Editing a nanobody against the protein component of ribonuclease P

The starting design is a nanobody of 117 residues: QVQLQESGGGLVQPGGSLRLSCAASGSIYGDYSIGWYRQAPGKQREPVAISFSPSTLRYAEPVKGRFTISRDNAQNKVYLQMNSLKPEDTAVYYCWLQMERDPGDSWGQGTQVTVSS

It sits against the ribonuclease P protein component from the Terrabacteria group: MLEKKNRLLKRKEFSYVFHRGKRFSTKLVVLNYTPTKLPQFRVGFSVSKKIGKAVIRNKVKRRMREIVRSLKNQINDQYNYVFVARAGIEVASYDEIKQSIVYCLEKCGLTKKEPN

The two are predicted to dock like this:
């Protein structure tokens, strides 16, 4: 489970990332991100009603949250993030969603470099 | 700026087959997903079959083994072969396209499929 300190919780926090952040789109997700002064990153997930009923939306959100939890130690702590689900994600596999999230982080330079 | 034109809908008996076609035109660039959603009366629109790429095809559980999506990238067309049709497949079927770099979706007008005796 993704720890509370790594979660965007307030509407204002989401709005700030959306309005002030940079955006990168993939087939399954859109990443929005902006610098933070916090000691660790925070992440939020947005799944609109067009994706499906609440059960479907909650399932998609849970999968994205678990993926980010699994990547926690690789994610750059100097940013806050919002991942927005795109239509079609409801039939995608866990691994496809993970590849999309990883791709967003890598292409935007948002992964930690691992020195030897 | 993407236009989607569906065809091939109609009335068919249970157990029958239909083939839907969709032609995409307009400002299409880069990688895109293309496929089919459906909406029955009083229900929410749901995915049926999606081509995320020419080699990555996904199906909703109720249609697996009965429906086959195929894609012609050279002509920007997508097809849905629907076999062993059941009354619960009755719906308006919508062509759908989503470009990787464009946050918006494109939708066709829909084509009616009715499976009834």
């Amino acid at each position: 489970m993704l720890e509370k300190k790594n979660r965007l919780l307030k509407r204002k926090e989401f709005s700030y990332v959306f309005h002030r952040g940079k955006r990168f789109s993939t087939k399954l997700v859109v990443l929005n991100y902006t610098p933070t002064k916090l000691p660790q990153f925070r992440v939020g997930f947005s799944v609109s009603k067009k994706i499906g009923k609440a059960v479907i939306r909650n399932k998609v959100k849970r999968r994205m949250r678990e993926i980010v939890r699994s990547l926690k130690n690789q994610i750059n702590d100097q940013y806050n993030y919002v991942f927005v689900a795109r239509a079609g994600i409801e039939v995608a596999s866990y691994d496809e969603i993970k590849q999309s999230i990883v791709y967003c982080l890598e292409k935007c330079g948002l992964t930690k470099k691992e020195p030897n | 700026q993407v236009q989607l034109q569906e065809s091939g809908g109609g009335l068919v008996q249970p157990g029958g087959s239909l083939r839907l076609s969709c032609a995409a035109s307009g400002s299409i660039y880069g990688d895109y997903s293309i496929g089919w959603y459906r909406q029955a009366p009083g229900k929410q629109r749901e995915p049926v079959a999606i081509s995320f790429s020419p080699s990555t095809l996904r199906y909703a559980e109720p249609v697996k083994g009965r429906f086959t999506i195929s894609r012609d990238n050279a002509q920007n067309k997508v097809y849905l072969q629907m076999n062993s049709l059941k009354p619960e497949d009755t719906a308006v079927y919508y062509c759908w396209l989503q470009m990787e770099r464009d946050p918006g979706d494109s939708w066709g007008q829909g084509t009616q499929v009715t499976v009834s005796s």

The structures and binding effects described here may be plausible, but all are computed and none is measured. Numbering runs sequentially along each chain, without an antibody scheme, and residues are the binder's unless marked as the target's.

In CDR2, Ile50 and Phe52 rest on target Gly88 and Val91, while Arg58 forms a salt bridge with target Glu96. CDR3 hydrogen-bonds to target Arg86 through the backbones of Met99, Glu100 and Asp102. Framework residues Tyr37, Gln44 and Pro47 extend the interface.

Problem 1. Assume Ile50Thr/Asp105Lys were introduced. Is binding predicted to drop?

Solution. Yes, steeply, and the binder can no longer be placed reliably. Ile50 covers target Gly88 and Val91, a nonpolar surface that probably suits threonine's hydroxyl poorly. Asp105 in CDR3 only grazes target Ala87, but its charge reversal may share the blame.

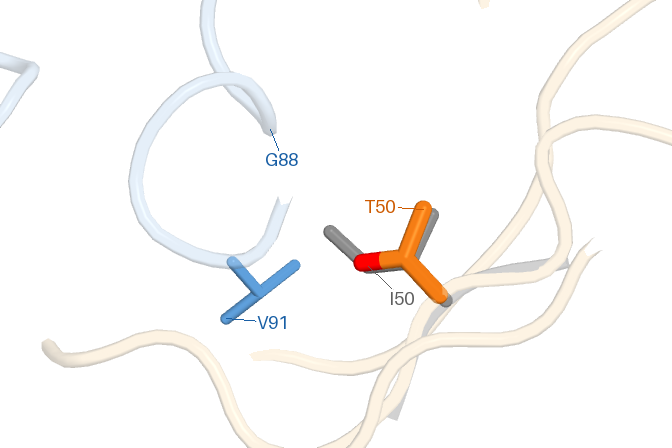
Ile50Thr overlaid on the earlier pose, with the old side chain gray, the new one orange, and target Gly88 and Val91 blue. Throughout, dashed lines are the polar contacts of just the one model drawn; the discussion ignores those that don't recur across predictions.

Problem 2. How does Phe52Val/Met99Val look for binding?

Solution. Very poor; predicted binding deteriorates sharply, leaving no dependable pose. Phe52 spans target Leu28, Gly88, Val91 and Ala92, and valine is probably too small to replace it. Met99 bonds through its backbone, which a branched valine could also disturb.

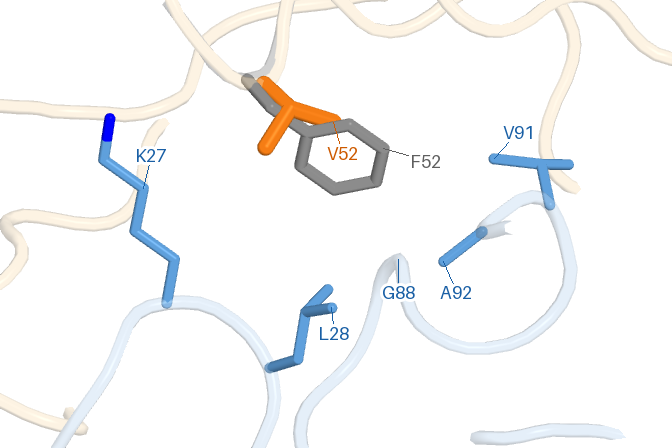
Phe52Val overlaid on the earlier pose, near target Leu28, Gly88 and Val91.

Problem 3. Give me a call on Arg58Val/Pro103Leu: keep, cut, or indifferent?

Solution. Cut; modelled binding is far worse and the placement uncertain. Valine cannot reproduce Arg58's polar link to target Glu96. Pro103 hardly meets target Arg23 and Arg86, though its rigid ring may help shape CDR3.

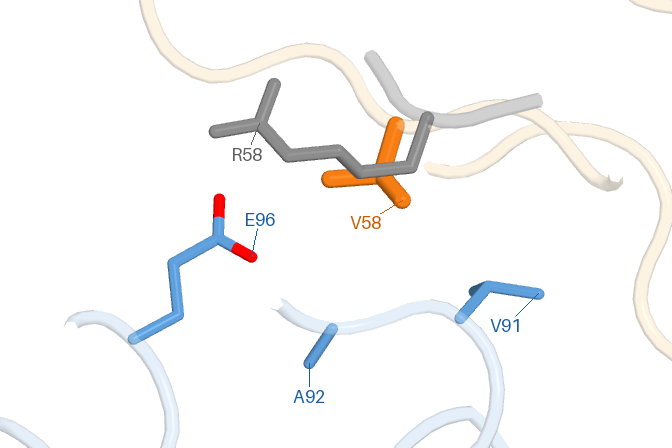
Arg58Val beside target Val91, Ala92 and Glu96.

Problem 4. Would Arg58Phe/Arg101Gly be considered an affinity-maturing change?

Solution. No, predicted affinity erodes badly, and no convincing complex emerges. Phenylalanine offers target Glu96 neither a charge nor a hydrogen-bond donor. Glycine removes the CDR3 side chain that lies on target Phe24 and bonds to the backbone of target Ser25. Either loss could matter.

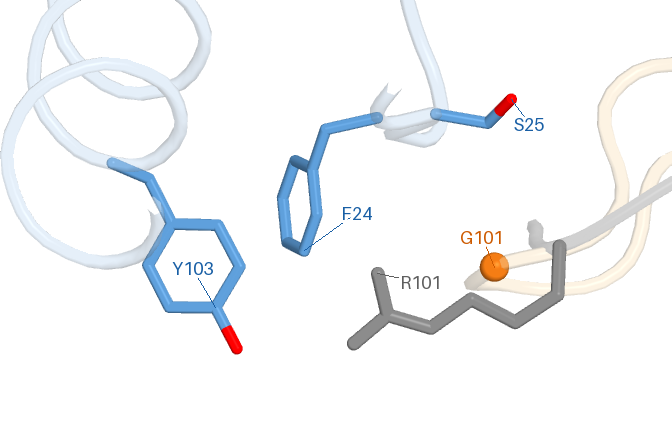
Arg101Gly beside target Phe24, Ser25 and Tyr103.

Problem 5. Assume Arg101Lys/Asp105Asn were introduced. Is binding predicted to drop?

Solution. No, it is predicted to rise, and this becomes the best design so far. Lys101 gives up arginine's hold on target Phe24 and Ser25, merely brushing the latter, while Asn105 grazes target Ala87 as aspartate does. Gln98 trades a hydrogen bond to target Arg86 for one to the backbone of target Lys27. These contacts do not readily explain the gain.

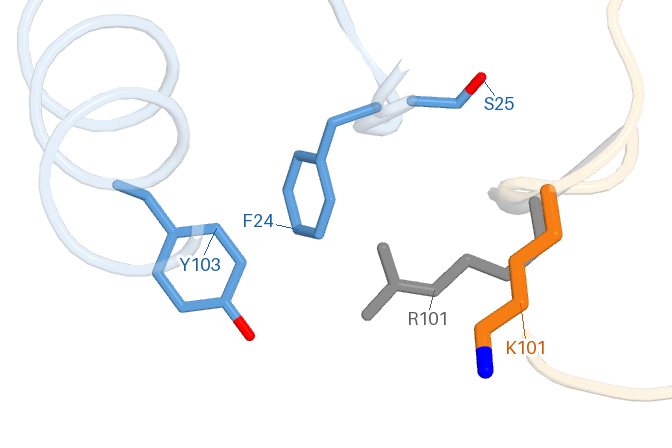
Arg101Lys beside target Phe24, Ser25 and Tyr103.

Problem 6. How does Tyr29Ser/Met99Phe look for binding?

Solution. Promising: predicted binding improves, and both edits carry forward. Position 29 in CDR1 has no lasting contact before or after, and Phe99 retains the backbone bond to target Arg86. Arg58 now also nestles against its salt-bridge partner, target Glu96. The benefit may be indirect, perhaps through loop shape, and neither edit can claim it alone.

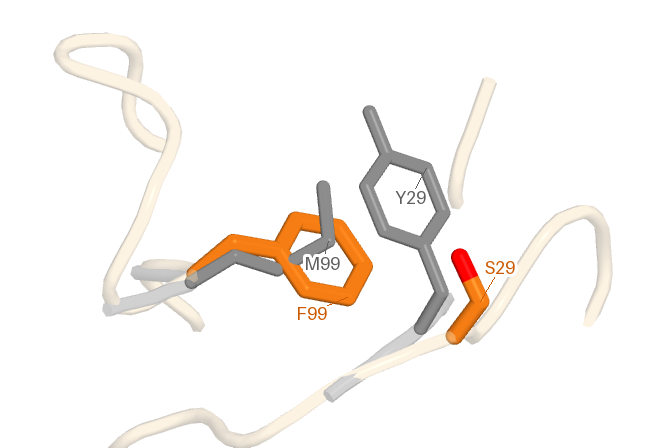
Met99Phe and Tyr29Ser, with no target residue near enough to draw.

Problem 7. Give me a call on Ile50Val/Tyr59Thr: keep, cut, or indifferent?

Solution. Indifferent; computed binding is about flat, so the edits are not adopted. Val50 loses target Gly88 but holds target Val91, and Thr59 in CDR2 drops tyrosine's faint contact with that same valine. A smaller side chain at 50 seems tolerable when it stays hydrophobic.

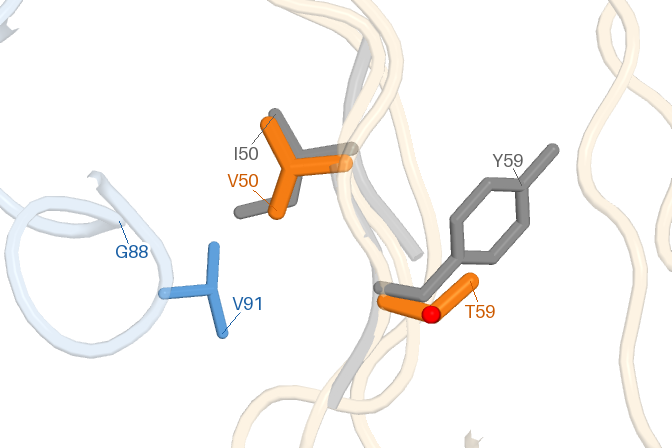
Ile50Val and Tyr59Thr with target Gly88 and Val91.

Problem 8. Would Tyr59Asp/Trp96Phe count as affinity-maturing?

Solution. No, it erodes predicted affinity. Phe96 in CDR3 still leans on target Ala87, and Asp59 loses only a glancing contact with target Val91. The smaller ring or the added charge could be responsible, but the contacts change too little to say.

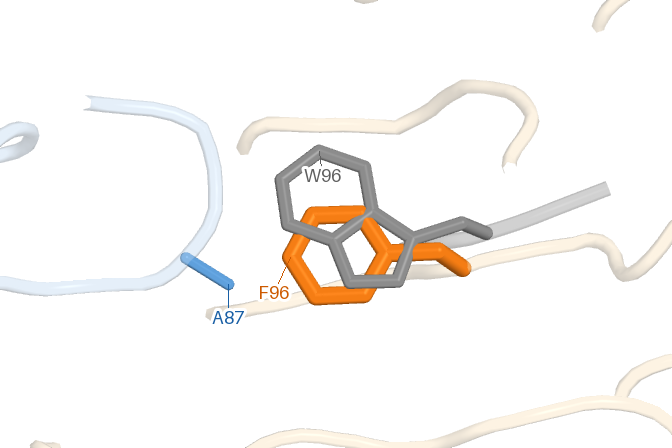
Trp96Phe beside target Ala87.

Problem 9. Suppose Ser53Gln/Gln98Trp were introduced. Is binding expected to drop?

Solution. Yes, it is expected to plunge, with no trustworthy pose remaining. Gln98 in CDR3 lies along target Arg86 and hydrogen-bonds to the backbone of target Ala87, an arrangement that bulky tryptophan probably cannot preserve. Ser53 in CDR2 only skims target Lys27, although lengthening it may also hurt.

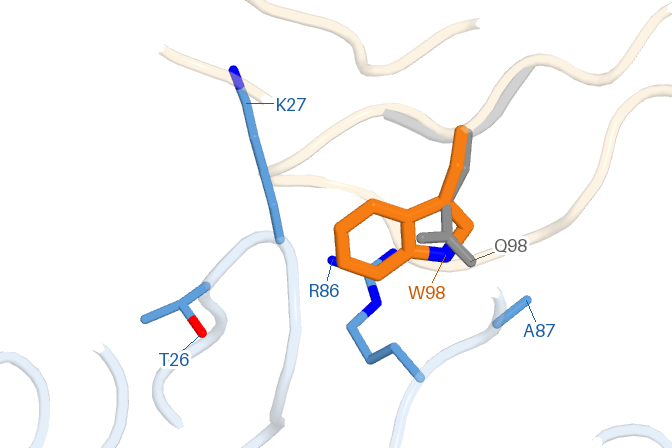
Gln98Trp overlaid on the earlier pose, near target Lys27, Arg86 and Ala87.

Problem 10. How does Tyr59Phe/Pro103Trp look for binding?

Solution. Very poor; modelled binding deteriorates greatly and the pose becomes unreliable. Both original residues touch the target only lightly, so lost contacts explain little. Tyr59 sheds just a hydroxyl, whereas replacing Pro103 might unsettle the neighboring backbone that grips target Arg86.

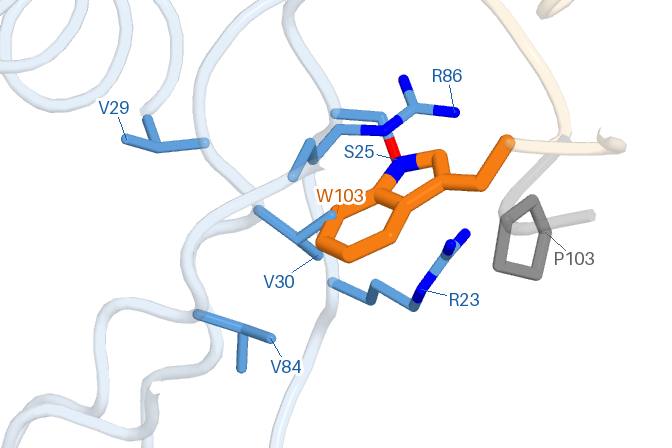
Pro103Trp overlaid on the earlier pose, near target Arg23, Ser25 and Arg86.

Problem 11. Your call on Phe52Arg/Glu100Ser: keep, cut, or indifferent?

Solution. Cut; predicted binding is much weaker, with no clear placement. Arginine would bring a charge to the nonpolar patch at target Leu28 and Val91. Serine shortens the side chain lying on target Thr26 and Lys27. Both edits also make the binder more positive near that lysine, which is probably unfavorable.

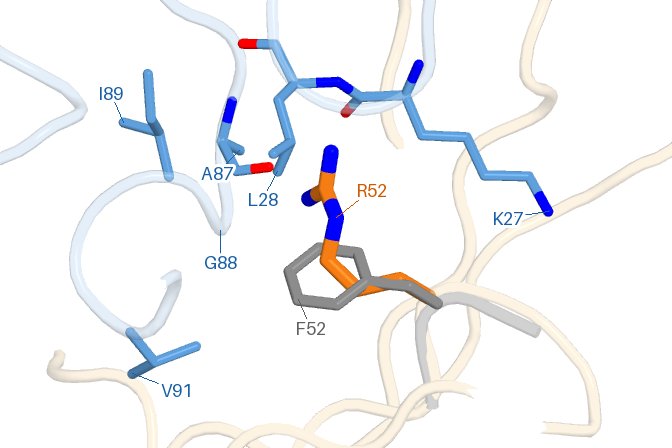
Phe52Arg overlaid on the earlier pose, near target Lys27, Leu28 and Val91.

Problem 12. Would Ile50Ser/Lys101Met be considered affinity-maturing?

Solution. No, computed affinity falls heavily and the binder's position is left in doubt. Lys101 has little contact to lose, only brushing target Ser25 and Arg86. Suspicion falls more on Ser50 which, like threonine in round 1, would offer a hydroxyl to hydrophobic target Val91.

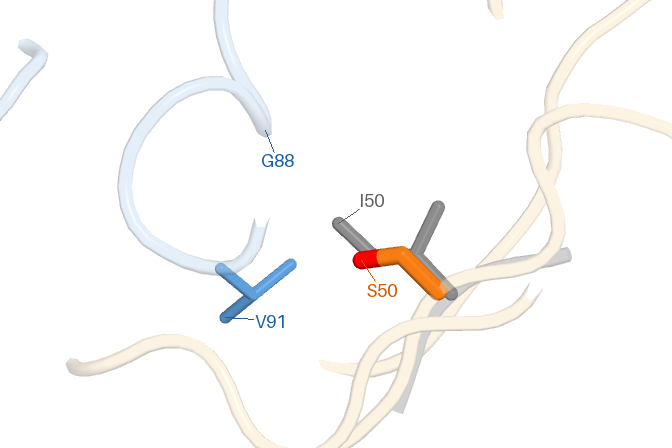
Ile50Ser overlaid on the earlier pose, near target Gly88 and Val91.

Problem 13. Assume Tyr32Lys/Phe52Ile were introduced. Is binding predicted to drop?

Solution. Yes, by a wide margin, and no credible pose survives. Isoleucine is hydrophobic but lacks the flat ring that seems to fit across target Leu28, Gly88 and Val91. In CDR1, Tyr32 just reaches target Lys27, so a lysine there could add repulsion.

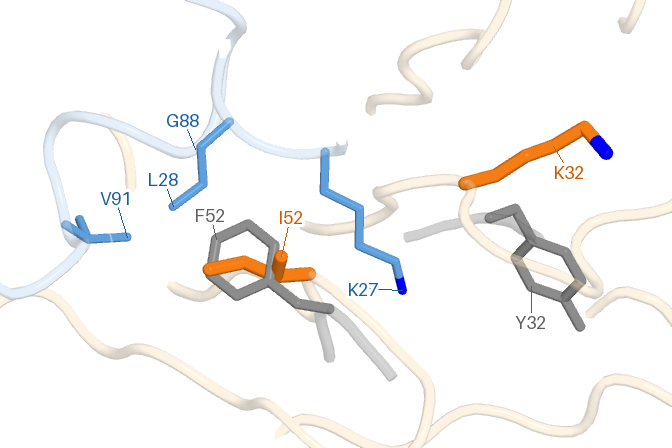
Phe52Ile and Tyr32Lys with target Lys27, Leu28, Gly88 and Val91.

Problem 14. How does Trp96Tyr/Asn105Asp look for binding?

Solution. Poor; predicted binding deteriorates. Tyr96 still meets target Ala87, and the restored Asp105 gains a salt bridge with target Lys50, but Arg58 loses its close fit against target Glu96. A new salt bridge does not guarantee a net gain. As in round 8, a smaller ring at 96 may carry a cost.

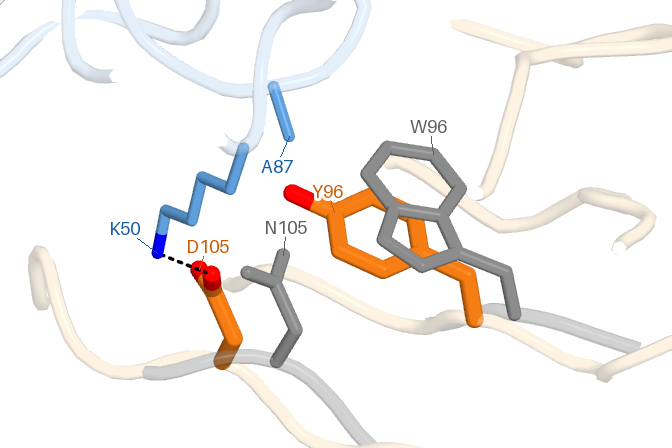
Trp96Tyr and Asn105Asp with target Lys50 and Ala87.

Problem 15. Give me a call on Asp31Gln/Lys101Arg: keep, cut, or indifferent?

Solution. Cut; modelled binding worsens. Arg101 recovers its hydrogen bond to the backbone of target Ser25, and the Gly30 backbone gains one to target Lys27, so the contacts do not explain the decline. Gln31 in CDR1 still grazes that lysine, but may miss aspartate's complementary charge.

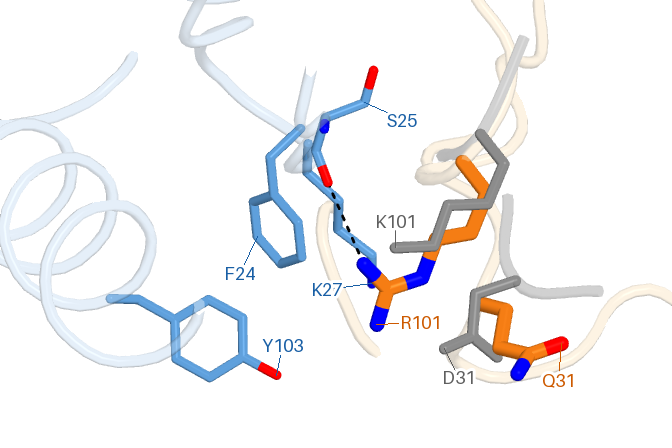
Lys101Arg and Asp31Gln with target Phe24, Ser25 and Lys27.

Problem 16. Would Asp31Gln/Phe52Leu mature affinity?

Solution. No, predicted affinity erodes severely, and the complex is no longer well defined. Asp31Gln also appears in the milder decline of round 15, which points toward Leu52 without proving the case. Like valine and isoleucine, leucine probably cannot match the ring's fit over target Leu28 and Val91.

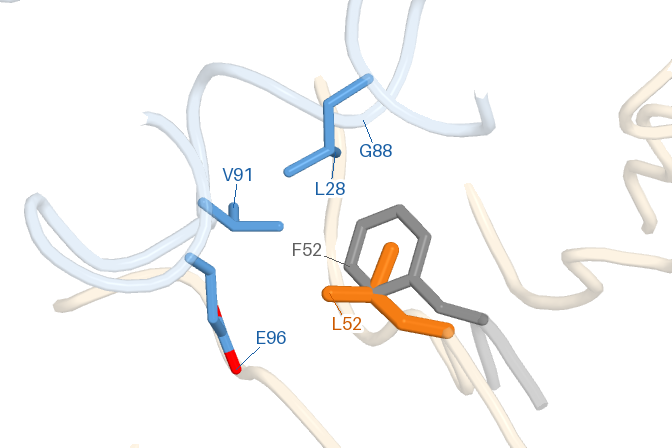
Phe52Leu beside target Leu28, Gly88 and Val91.

Problem 17. Assume Thr56Lys/Arg58Asn were introduced. Is binding predicted to drop?

Solution. No, it is predicted to rise, and both CDR2 edits join the best design so far. Asn58 replaces the salt bridge to target Glu96 with a hydrogen bond, stays against target Val91 and adds a bond to that valine's backbone. Its short amide seems to supply polar contacts that valine and phenylalanine cannot. Lys56 loses threonine's slight contact with target Glu96, while Asp31 gains a salt bridge with target Lys27. The credit belongs to the pair.

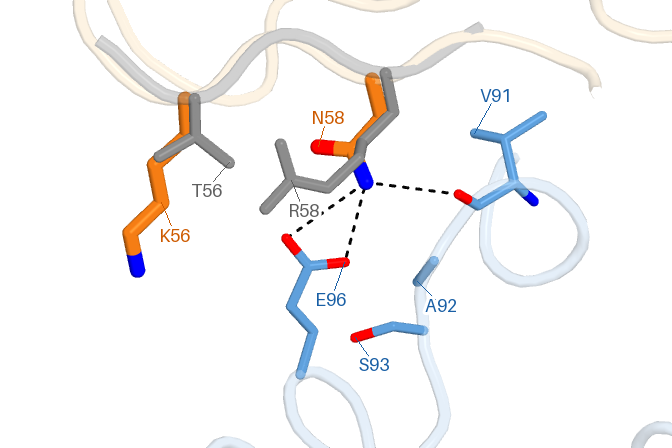
Arg58Asn and Thr56Lys with target Val91, Ala92, Ser93 and Glu96.

Problem 18. How does Phe52Trp/Trp96Leu look for binding?

Solution. Very poor; computed binding falls far. Trp52 keeps target Lys27, Leu28 and Gly88 but loses target Val91, and Leu96 scarcely reaches target Ala87. Asn58 also loses its bond to the backbone of target Val91, and Gln98 no longer rests on target Arg86. Enlarging one side chain while shrinking the other seems to disturb the wider fit.

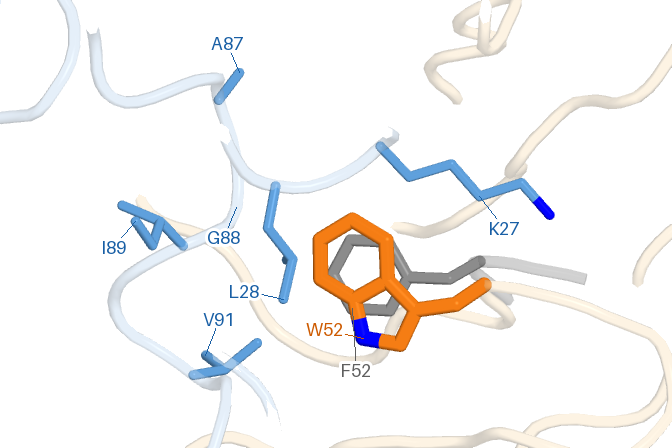
Phe52Trp beside target Lys27, Leu28, Gly88 and Val91.

The best design overall comes from round 17, carries Tyr29Ser/Thr56Lys/Arg58Asn/Met99Phe/Arg101Lys/Asp105Asn, and is predicted to bind far better than the start, with a confidently modelled interface: QVQLQESGGGLVQPGGSLRLSCAASGSISGDYSIGWYRQAPGKQREPVAISFSPSKLNYAEPVKGRFTISRDNAQNKVYLQMNSLKPEDTAVYYCWLQFEKDPGNSWGQGTQVTVSS

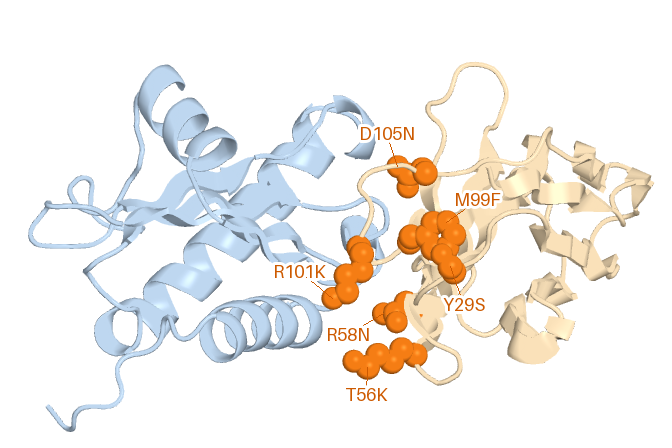
The final complex, with the target pale blue, the binder pale orange and side chains that differ from the start as orange spheres.

What does this target want from a binder? Since every round pairs two edits, lessons about single positions are inferences. The predictions favor a well-fitted hydrophobic cover for target Leu28, Gly88 and Val91: phenylalanine at 52, with isoleucine or perhaps valine at 50. They favor tryptophan at 96 against target Ala87 and a hydrogen-bond donor at 58 for target Glu96, where asparagine also reaches the backbone of target Val91.

Around that core, the favored design keeps Asp31 and Glu100 beside target Lys27, Gln98 bonded to the backbone of target Ala87, and the backbones of 99, 100 and 102 on target Arg86, with Pro103 alongside. Framework residues Tyr37, Gln44 and Pro47 also make contacts but remain untested.

The predictions argue against polar side chains at 50, any tested replacement of Phe52, nonpolar residues at 58, smaller ones at 96, and added bulk at 98 or 103. They also reward some edits whose side chains hardly meet the target, so contacts alone are an incomplete guide.